Designing a minibinder against a Rhodospirillales carbonic anhydrase

The target was a carbonic anhydrase from Rhodospirillales, with this sequence: MGMLAAAPGLARAADYGRIDAFLVNCMDPRIVIASHRYMQAAGLAEGRYSQFVMAGGPLAVIADSFADWRKTFWDNLGATIQLHNIHRVVALSHRDCGAVRIAFGPEAVATPELETARHALLLGQFRQAVLAAHPTLTVETGIMALDGSVQAVV

The starting design was a minibinder of 64 residues: QLSPEEAERLIDELAKELGLEVVTVEMPEGPIRVIGNKNDNITMIPASTPFEEVAEEMKEVARQ

Predicted starting complex, target first:
Amino acid sequence: MGMLAAAPGLARAADYGRIDAFLVNCMDPRIVIASHRYMQAAGLAEGRYSQFVMAGGPLAVIADSFADWRKTFWDNLGATIQLHNIHRVVALSHRDCGAVRIAFGPEAVATPELETARHALLLGQFRQAVLAAHPTLTVETGIMALDGSVQAVV
Amino acid sequence: QLSPEEAERLIDELAKELGLEVVTVEMPEGPIRVIGNKNDNITMIPASTPFEEVAEEMKEVARQ
Repeated sequence: MGMLAAAPGLARAADYGRIDAFLVNCMDPRIVIASHRYMQAAGLAEGRYSQFVMAGGPLAVIADSFADWRKTFWDNLGATIQLHNIHRVVALSHRDCGAVRIAFGPEAVATPELETARHALLLGQFRQAVLAAHPTLTVETGIMALDGSVQAVV
Repeated sequence: QLSPEEAERLIDELAKELGLEVVTVEMPEGPIRVIGNKNDNITMIPASTPFEEVAEEMKEVARQ
């Protein structure tokens, strides 16, 4: 019995192991290590999450000032779903965010209370936009302080 | 008397009807509900606020 060429069904994603989540956060250097530690504390050590990093993080997906970046974000979310089988999105904004001041002006975040409210509403919009496009995902949203602590937004 | 789950469902339904965004933020002294409308009017109330008071606040924010 001779070999038949079996071209179909041999295309596979690279073996990444199990990838559980997709982290979306800001490129601000003050929160890089804290963001990794947060993911580790959630059981998502190195190699267990894919990541998308841009100025403003999840808030840049929503803010009109950064509309040119939206397609790139959505394409990368689609890619990590397809290639890595993620089912969880972890979206972290952070305090003292320069991108939010640019998008909304300094007065919109002039106090800790205004900053909290602004971030919370934008994170809620982000969560709803992701769930509308990909209803089978879970989306966790939170505000990271510069000390690395996170306040959940639901 | 509404269970917490029933209250949240009714708040979500009312938010959709009024065109509002409503989220809850964990805070050290307890969760806070944030309510915003399309004109960027924002208010915050304790998440423990009874449903009837939340509904009245949402209607007020929707008028702004």

The site on the target had a helical part, running from T116 to Q128, and a strand part, made up of I143 and Q151 to V154. The binder laid its first strand and the following loop alongside the target's strand, while side chains from its three strands faced the helical surface. Every structure and binding effect described here was computed rather than measured. Each round made a substitution in the template, meaning the best design up to that point.

Round 1 tried T24F. Binder T24, in the first strand, rested against target V154 and shared a backbone hydrogen bond with it. Predicted affinity decreased, and the starting design remained the template. Phenylalanine kept both interactions, and binder E21 even gained a contact with target G124, so the contacts did not explain the loss.

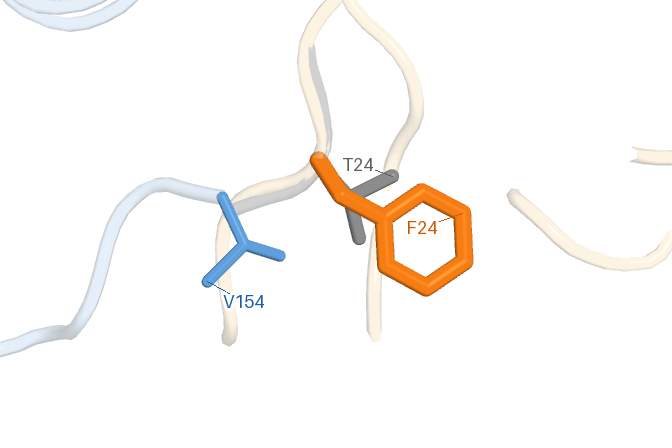
T24F beside target V154, with the old side chain in gray, the new one in orange and the target in blue. Only one of the repeated predictions is pictured each time, with dashes for its possible hydrogen bonds; only those that persist from model to model count as bonds in the text.

Round 2 moved to the binder's third strand with M44V, where methionine lay against target E113 and A117. The modelled interaction got stronger, and M44V entered the template. Valine only grazed A117 and no longer reached E113, so the gain came with less contact. One possible reason is that valine, which branches at its beta carbon, suits a strand and has less flexibility to lose on binding.

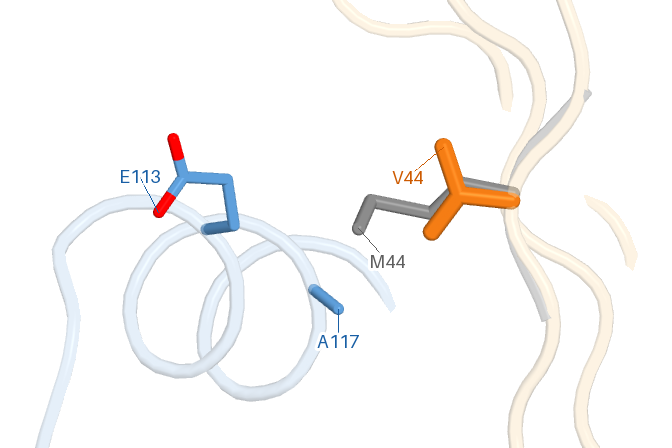
M44V with target E113 and A117.

In round 3 the substitution was E26K, in the loop after the binder's first strand. In the template, this glutamate made a main-chain hydrogen bond with target A152. The charge reversal was computed to be favorable and was carried forward. Lysine preserved the hydrogen bond and also leaned against A152. No salt bridge appeared, so the benefit may have come from that packing or from removing a negative charge from the loop.

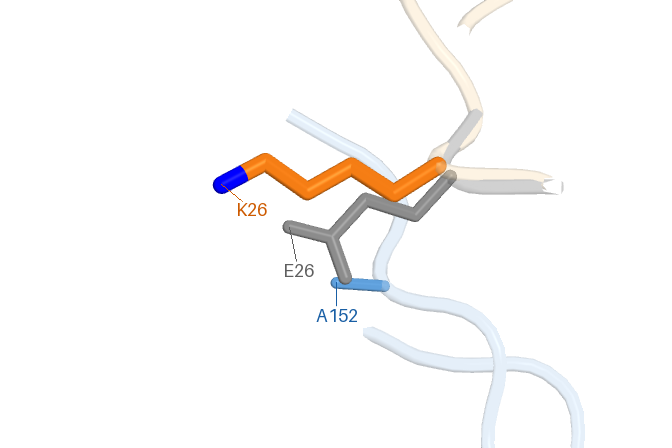
E26K next to target A152.

Round 4 tested I35W on the M44V+E26K template. This isoleucine, in the binder's second strand, made only glancing contact with target L121. Predicted affinity was much lower, and isoleucine stayed. Tryptophan touched L121 just as lightly, while binder K26 lost its packing against target A152 and binder M27 lost its contact with target Q151. The bulky ring may have disturbed the binder's own fold and displaced the loop.

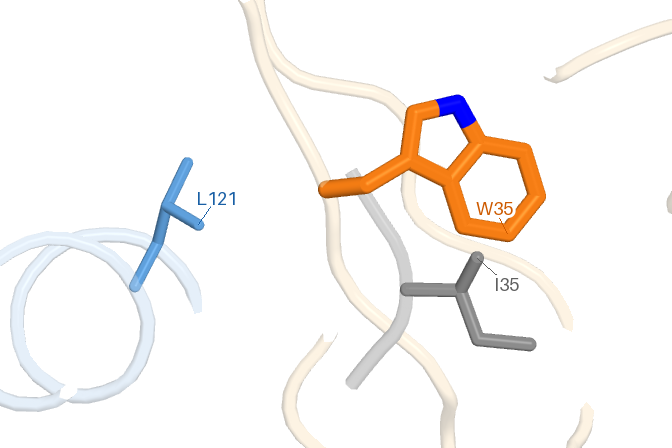
I35W and target L121.

Round 5 brought E21H to the binder's first strand, where glutamate lay against target Q125 and hydrogen bonded to it. Predicted affinity was essentially unchanged, so the template was kept. Histidine stayed in contact with Q125 without the hydrogen bond, which suggested that this bond had contributed little.

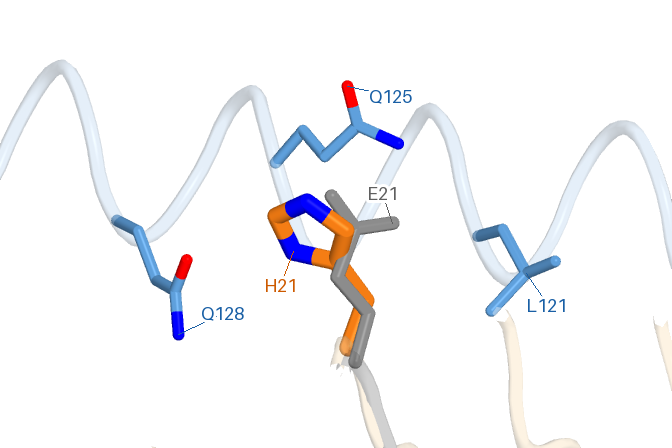
E21H among target L121, Q125 and Q128.

The substitution in round 6 was D40G. Binder D40, in the third strand, formed a salt bridge with target R118. The modelled interaction got far weaker, and the change was dropped. The glycine variant could not be placed reliably on the target, leaving no new contacts to interpret. Losing the charge pair was a likely cause, although glycine could also have loosened the strand.

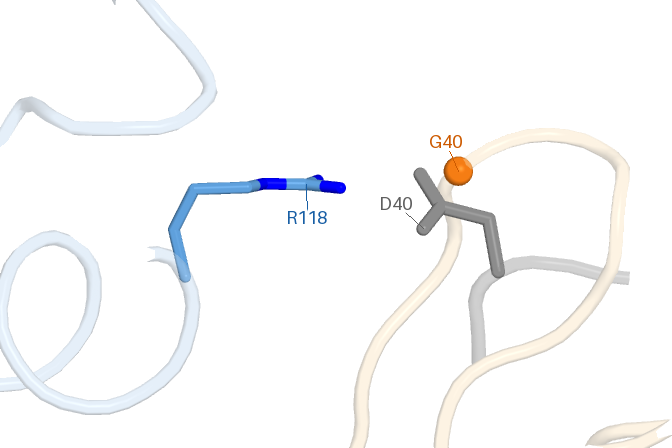
D40G with target R118.

Round 7 returned to the binder's loop with K26F, replacing the lysine that touched target A152 and bonded to its backbone. The computed effect was about neutral, and lysine remained. Phenylalanine held both interactions and also reached target V154. Binder P28 settled against target Q151, but binder T24 lost its packing with V154, so the gains and the loss may have cancelled.

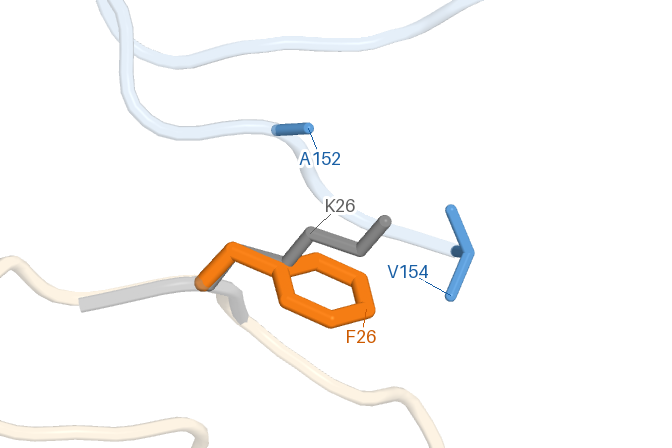
K26F alongside target A152 and V154.

Round 8 tried D40E, lengthening the binder's salt-bridge partner for target R118 by a methylene group. This was predicted to impair binding, and the template kept aspartate. Glutamate found no lasting contact with the target. Its neighbor, binder N39, formed hydrogen bonds to target R118 and Q125, apparently without making up the difference. Since the charge was the same, the salt bridge seemed to depend on aspartate's shorter reach as well.

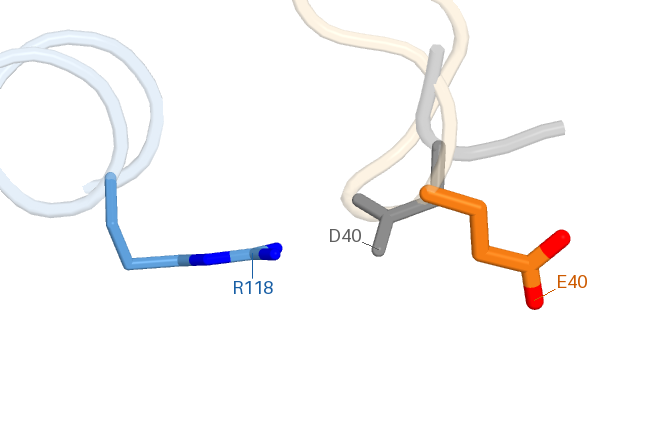
D40E with target R118.

In round 9, I35Q put a polar side chain in place of the binder isoleucine that skimmed target L121. Predicted affinity decreased sharply, and the substitution was discarded. Glutamine also skimmed L121, and contacts even appeared elsewhere, from binder E21 to target L121 and G124 and from binder V34 to target A120. The interface therefore offered no explanation. Taken with tryptophan, the result suggested that the binder's own structure needed a hydrophobic side chain of moderate size here.

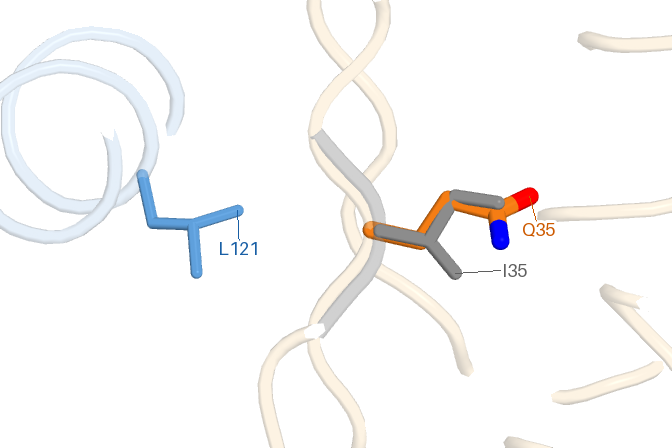
I35Q and target L121.

Round 10 changed the adjacent binder residue with V34Y. Valine sat against A117 and L121 on the target's helical surface. The substitution was computed to be highly unfavorable and was not kept. Tyrosine spread further, adding target T116 and A120, and binder E21 and V23 gained helical contacts too, but binder V25 came away from target V153. The ring probably acted as a wedge, touching more of the helix at the expense of the fit along the strand.

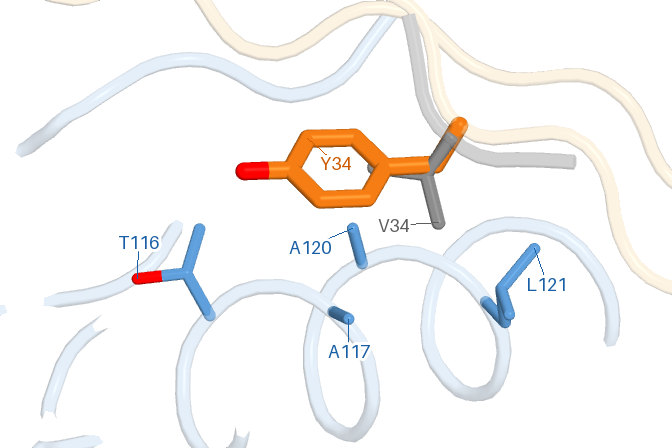
V34Y among target T116, A117, A120 and L121.

Round 11 added a single carbon with V25I. This valine, in the binder's first strand, contacted both parts of the site through target T116 and V153. Predicted affinity was far lower, so valine stayed. No dependable binding arrangement emerged for the variant. A plausible reading was that the space between the target's helix and strand left no room for a larger side chain.

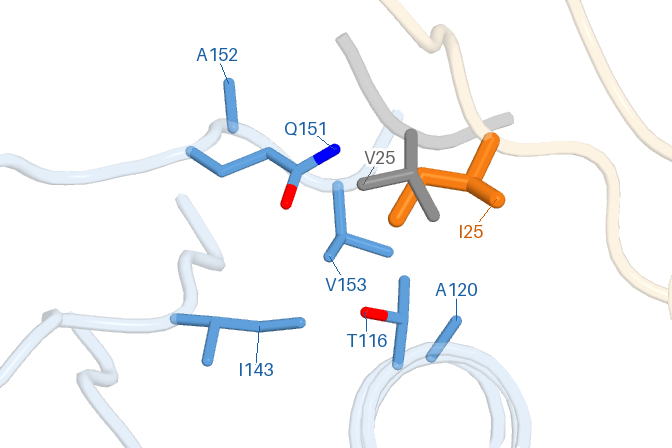
V25I with target T116, A120, I143 and Q151 to V153.

Round 12 exchanged one isomer for another with I32L, in the binder's second strand, where isoleucine just brushed target T116. The modelled interaction was about as strong as before, and the template did not change. Leucine had no persistent target contact. Binder V23 picked up target L121, while binder K26 lost its packing against target A152. Position 32 seemed peripheral enough to accept a similar side chain.

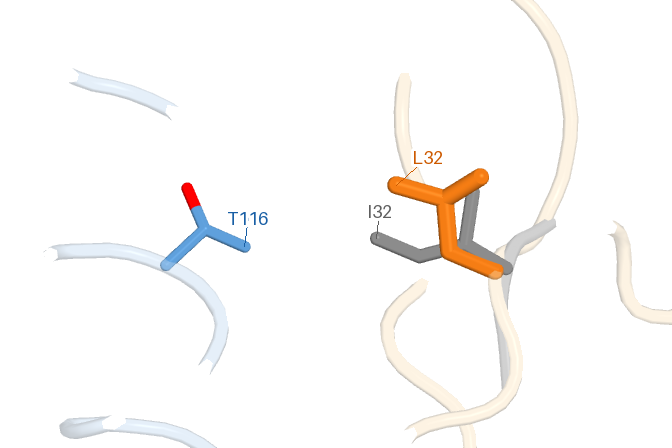
I32L near target T116.

In round 13 the substitution was P28D, at a proline in the binder's loop that lightly touched target Q151. Predicted affinity decreased, and proline was retained. Aspartate did not engage the target consistently, although binder E21 gained contacts with target L121 and G124. The loop may have missed proline's rigidity, or it may have been a poor place for a negative charge, as E26K had hinted.

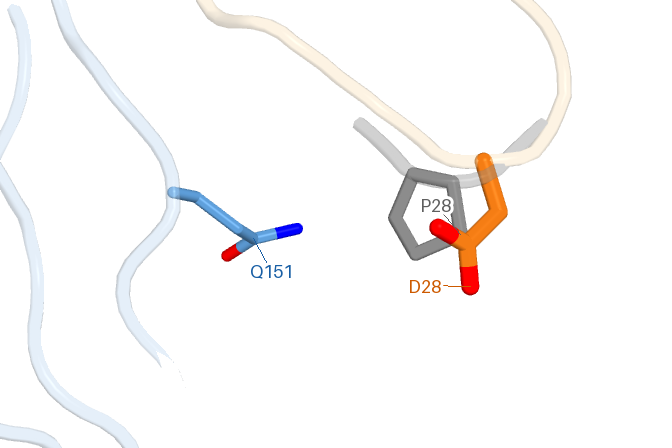
P28D near target Q151.

Round 14 tested E21M, again replacing the binder glutamate that touched and hydrogen bonded to target Q125. This was predicted to improve binding, and the template became M44V+E26K+E21M. Methionine stretched along target L121, G124, Q125 and Q128, and binder V34 gained a contact with target A120. A glycine such as G124 leaves a shallow hollow on a helix, and a flexible nonpolar chain probably filled it better than glutamate or histidine had.

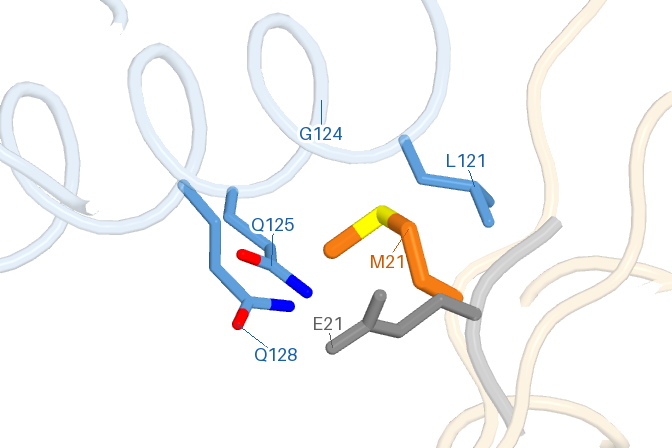
E21M with target L121, G124, Q125 and Q128.

Round 15 applied K26V to the new template, whose lysine still lay against target A152 and shared a backbone hydrogen bond with it. Predicted affinity hardly moved, and lysine was kept. Valine reproduced both interactions. With lysine, phenylalanine and valine performing alike, the earlier gain at this position looked more like the effect of removing glutamate than of adding a positive charge.

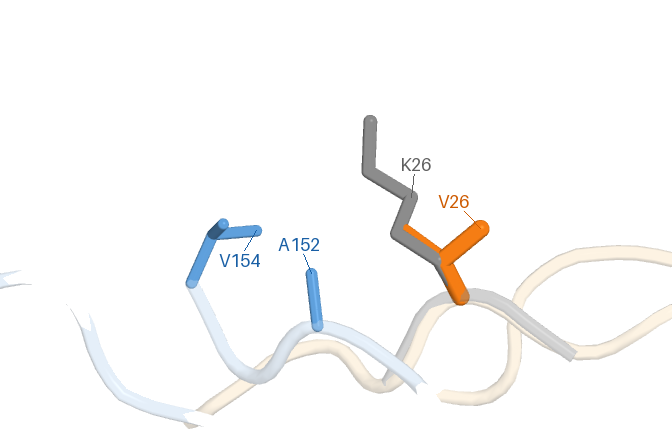
K26V alongside target A152 and V154.

Round 16 tried M21K, at the binder methionine that covered target L121, G124, Q125 and Q128. The modelled interaction got much weaker, and methionine stayed. Lysine made no stable contact, and the binder shifted on the target. Binder V23 left target A120 and V153, and binder T24 lost its backbone hydrogen bond with target V154. Lysine is long and flexible like methionine, so its positive charge was the likely problem, perhaps because it was costly to bury against this surface.

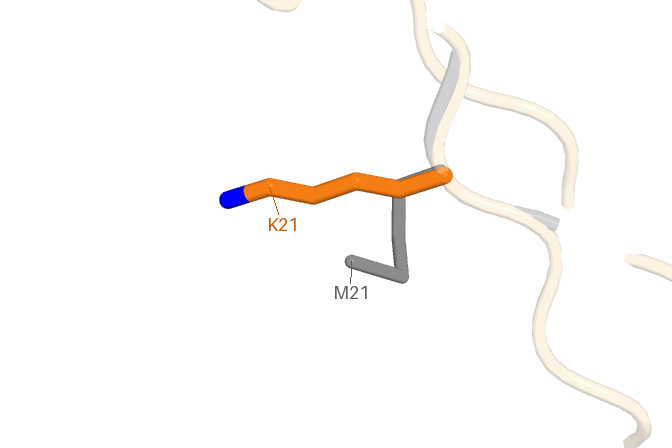
M21K, with the old binder laid onto the new pose and no target residue close enough to be drawn.

In round 17, V25F placed an aromatic ring where the binder's valine met target T116 and V153. The substitution was predicted to impair binding severely and was rejected. As with isoleucine, the complex could not be modelled with confidence. Both replacements were hydrophobic and larger than valine, which pointed to a tight limit on size.

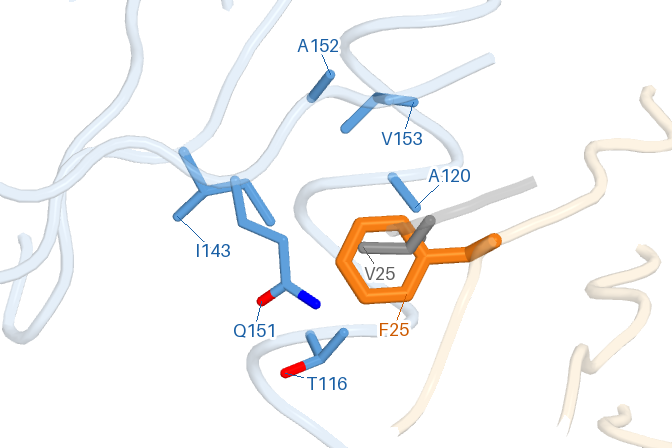
V25F with target T116, A120, I143 and Q151 to V153.

The best design overall was E21M+E26K+M44V, with a confidently modelled interface and a predicted affinity far higher than that of the start. Its sequence was: QLSPEEAERLIDELAKELGLMVVTVKMPEGPIRVIGNKNDNITVIPASTPFEEVAEEMKEVARQ

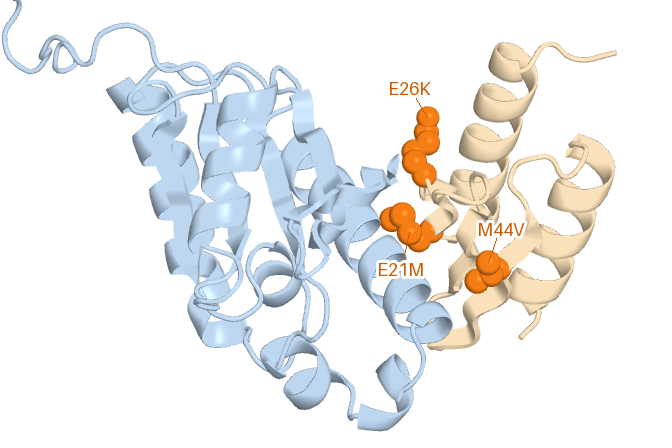
The whole final complex, with the target in pale blue, the binder in pale orange and the side chains of E21M+E26K+M44V as orange spheres.

So what did this target want from a binder? The predictions favored backbone pairing, from binder T24 to target V154 and from binder position 26 to target A152, next to a closely fitted nonpolar surface. On that surface, binder V23 and V25 bridged the target's helix and strand, while binder V34 and I42 met target L121. Position 21 did best with a flexible nonpolar methionine over target G124, and position 40 with aspartate paired to target R118. At the binder's edges, valine was preferred to methionine at 44, and lysine, phenylalanine and valine served about equally at 26.

The predictions argued against enlarging binder V25 or V34, putting lysine at 21 or phenylalanine at 24, placing acidic residues at loop positions 26 and 28, and replacing D40, even with glutamate. They also favored keeping binder I35, despite its slight contact with the target. Extra contacts alone were a poor guide to predicted affinity, which was highest when side chains appeared to fit the available space and the backbone pairing and salt bridge stayed intact.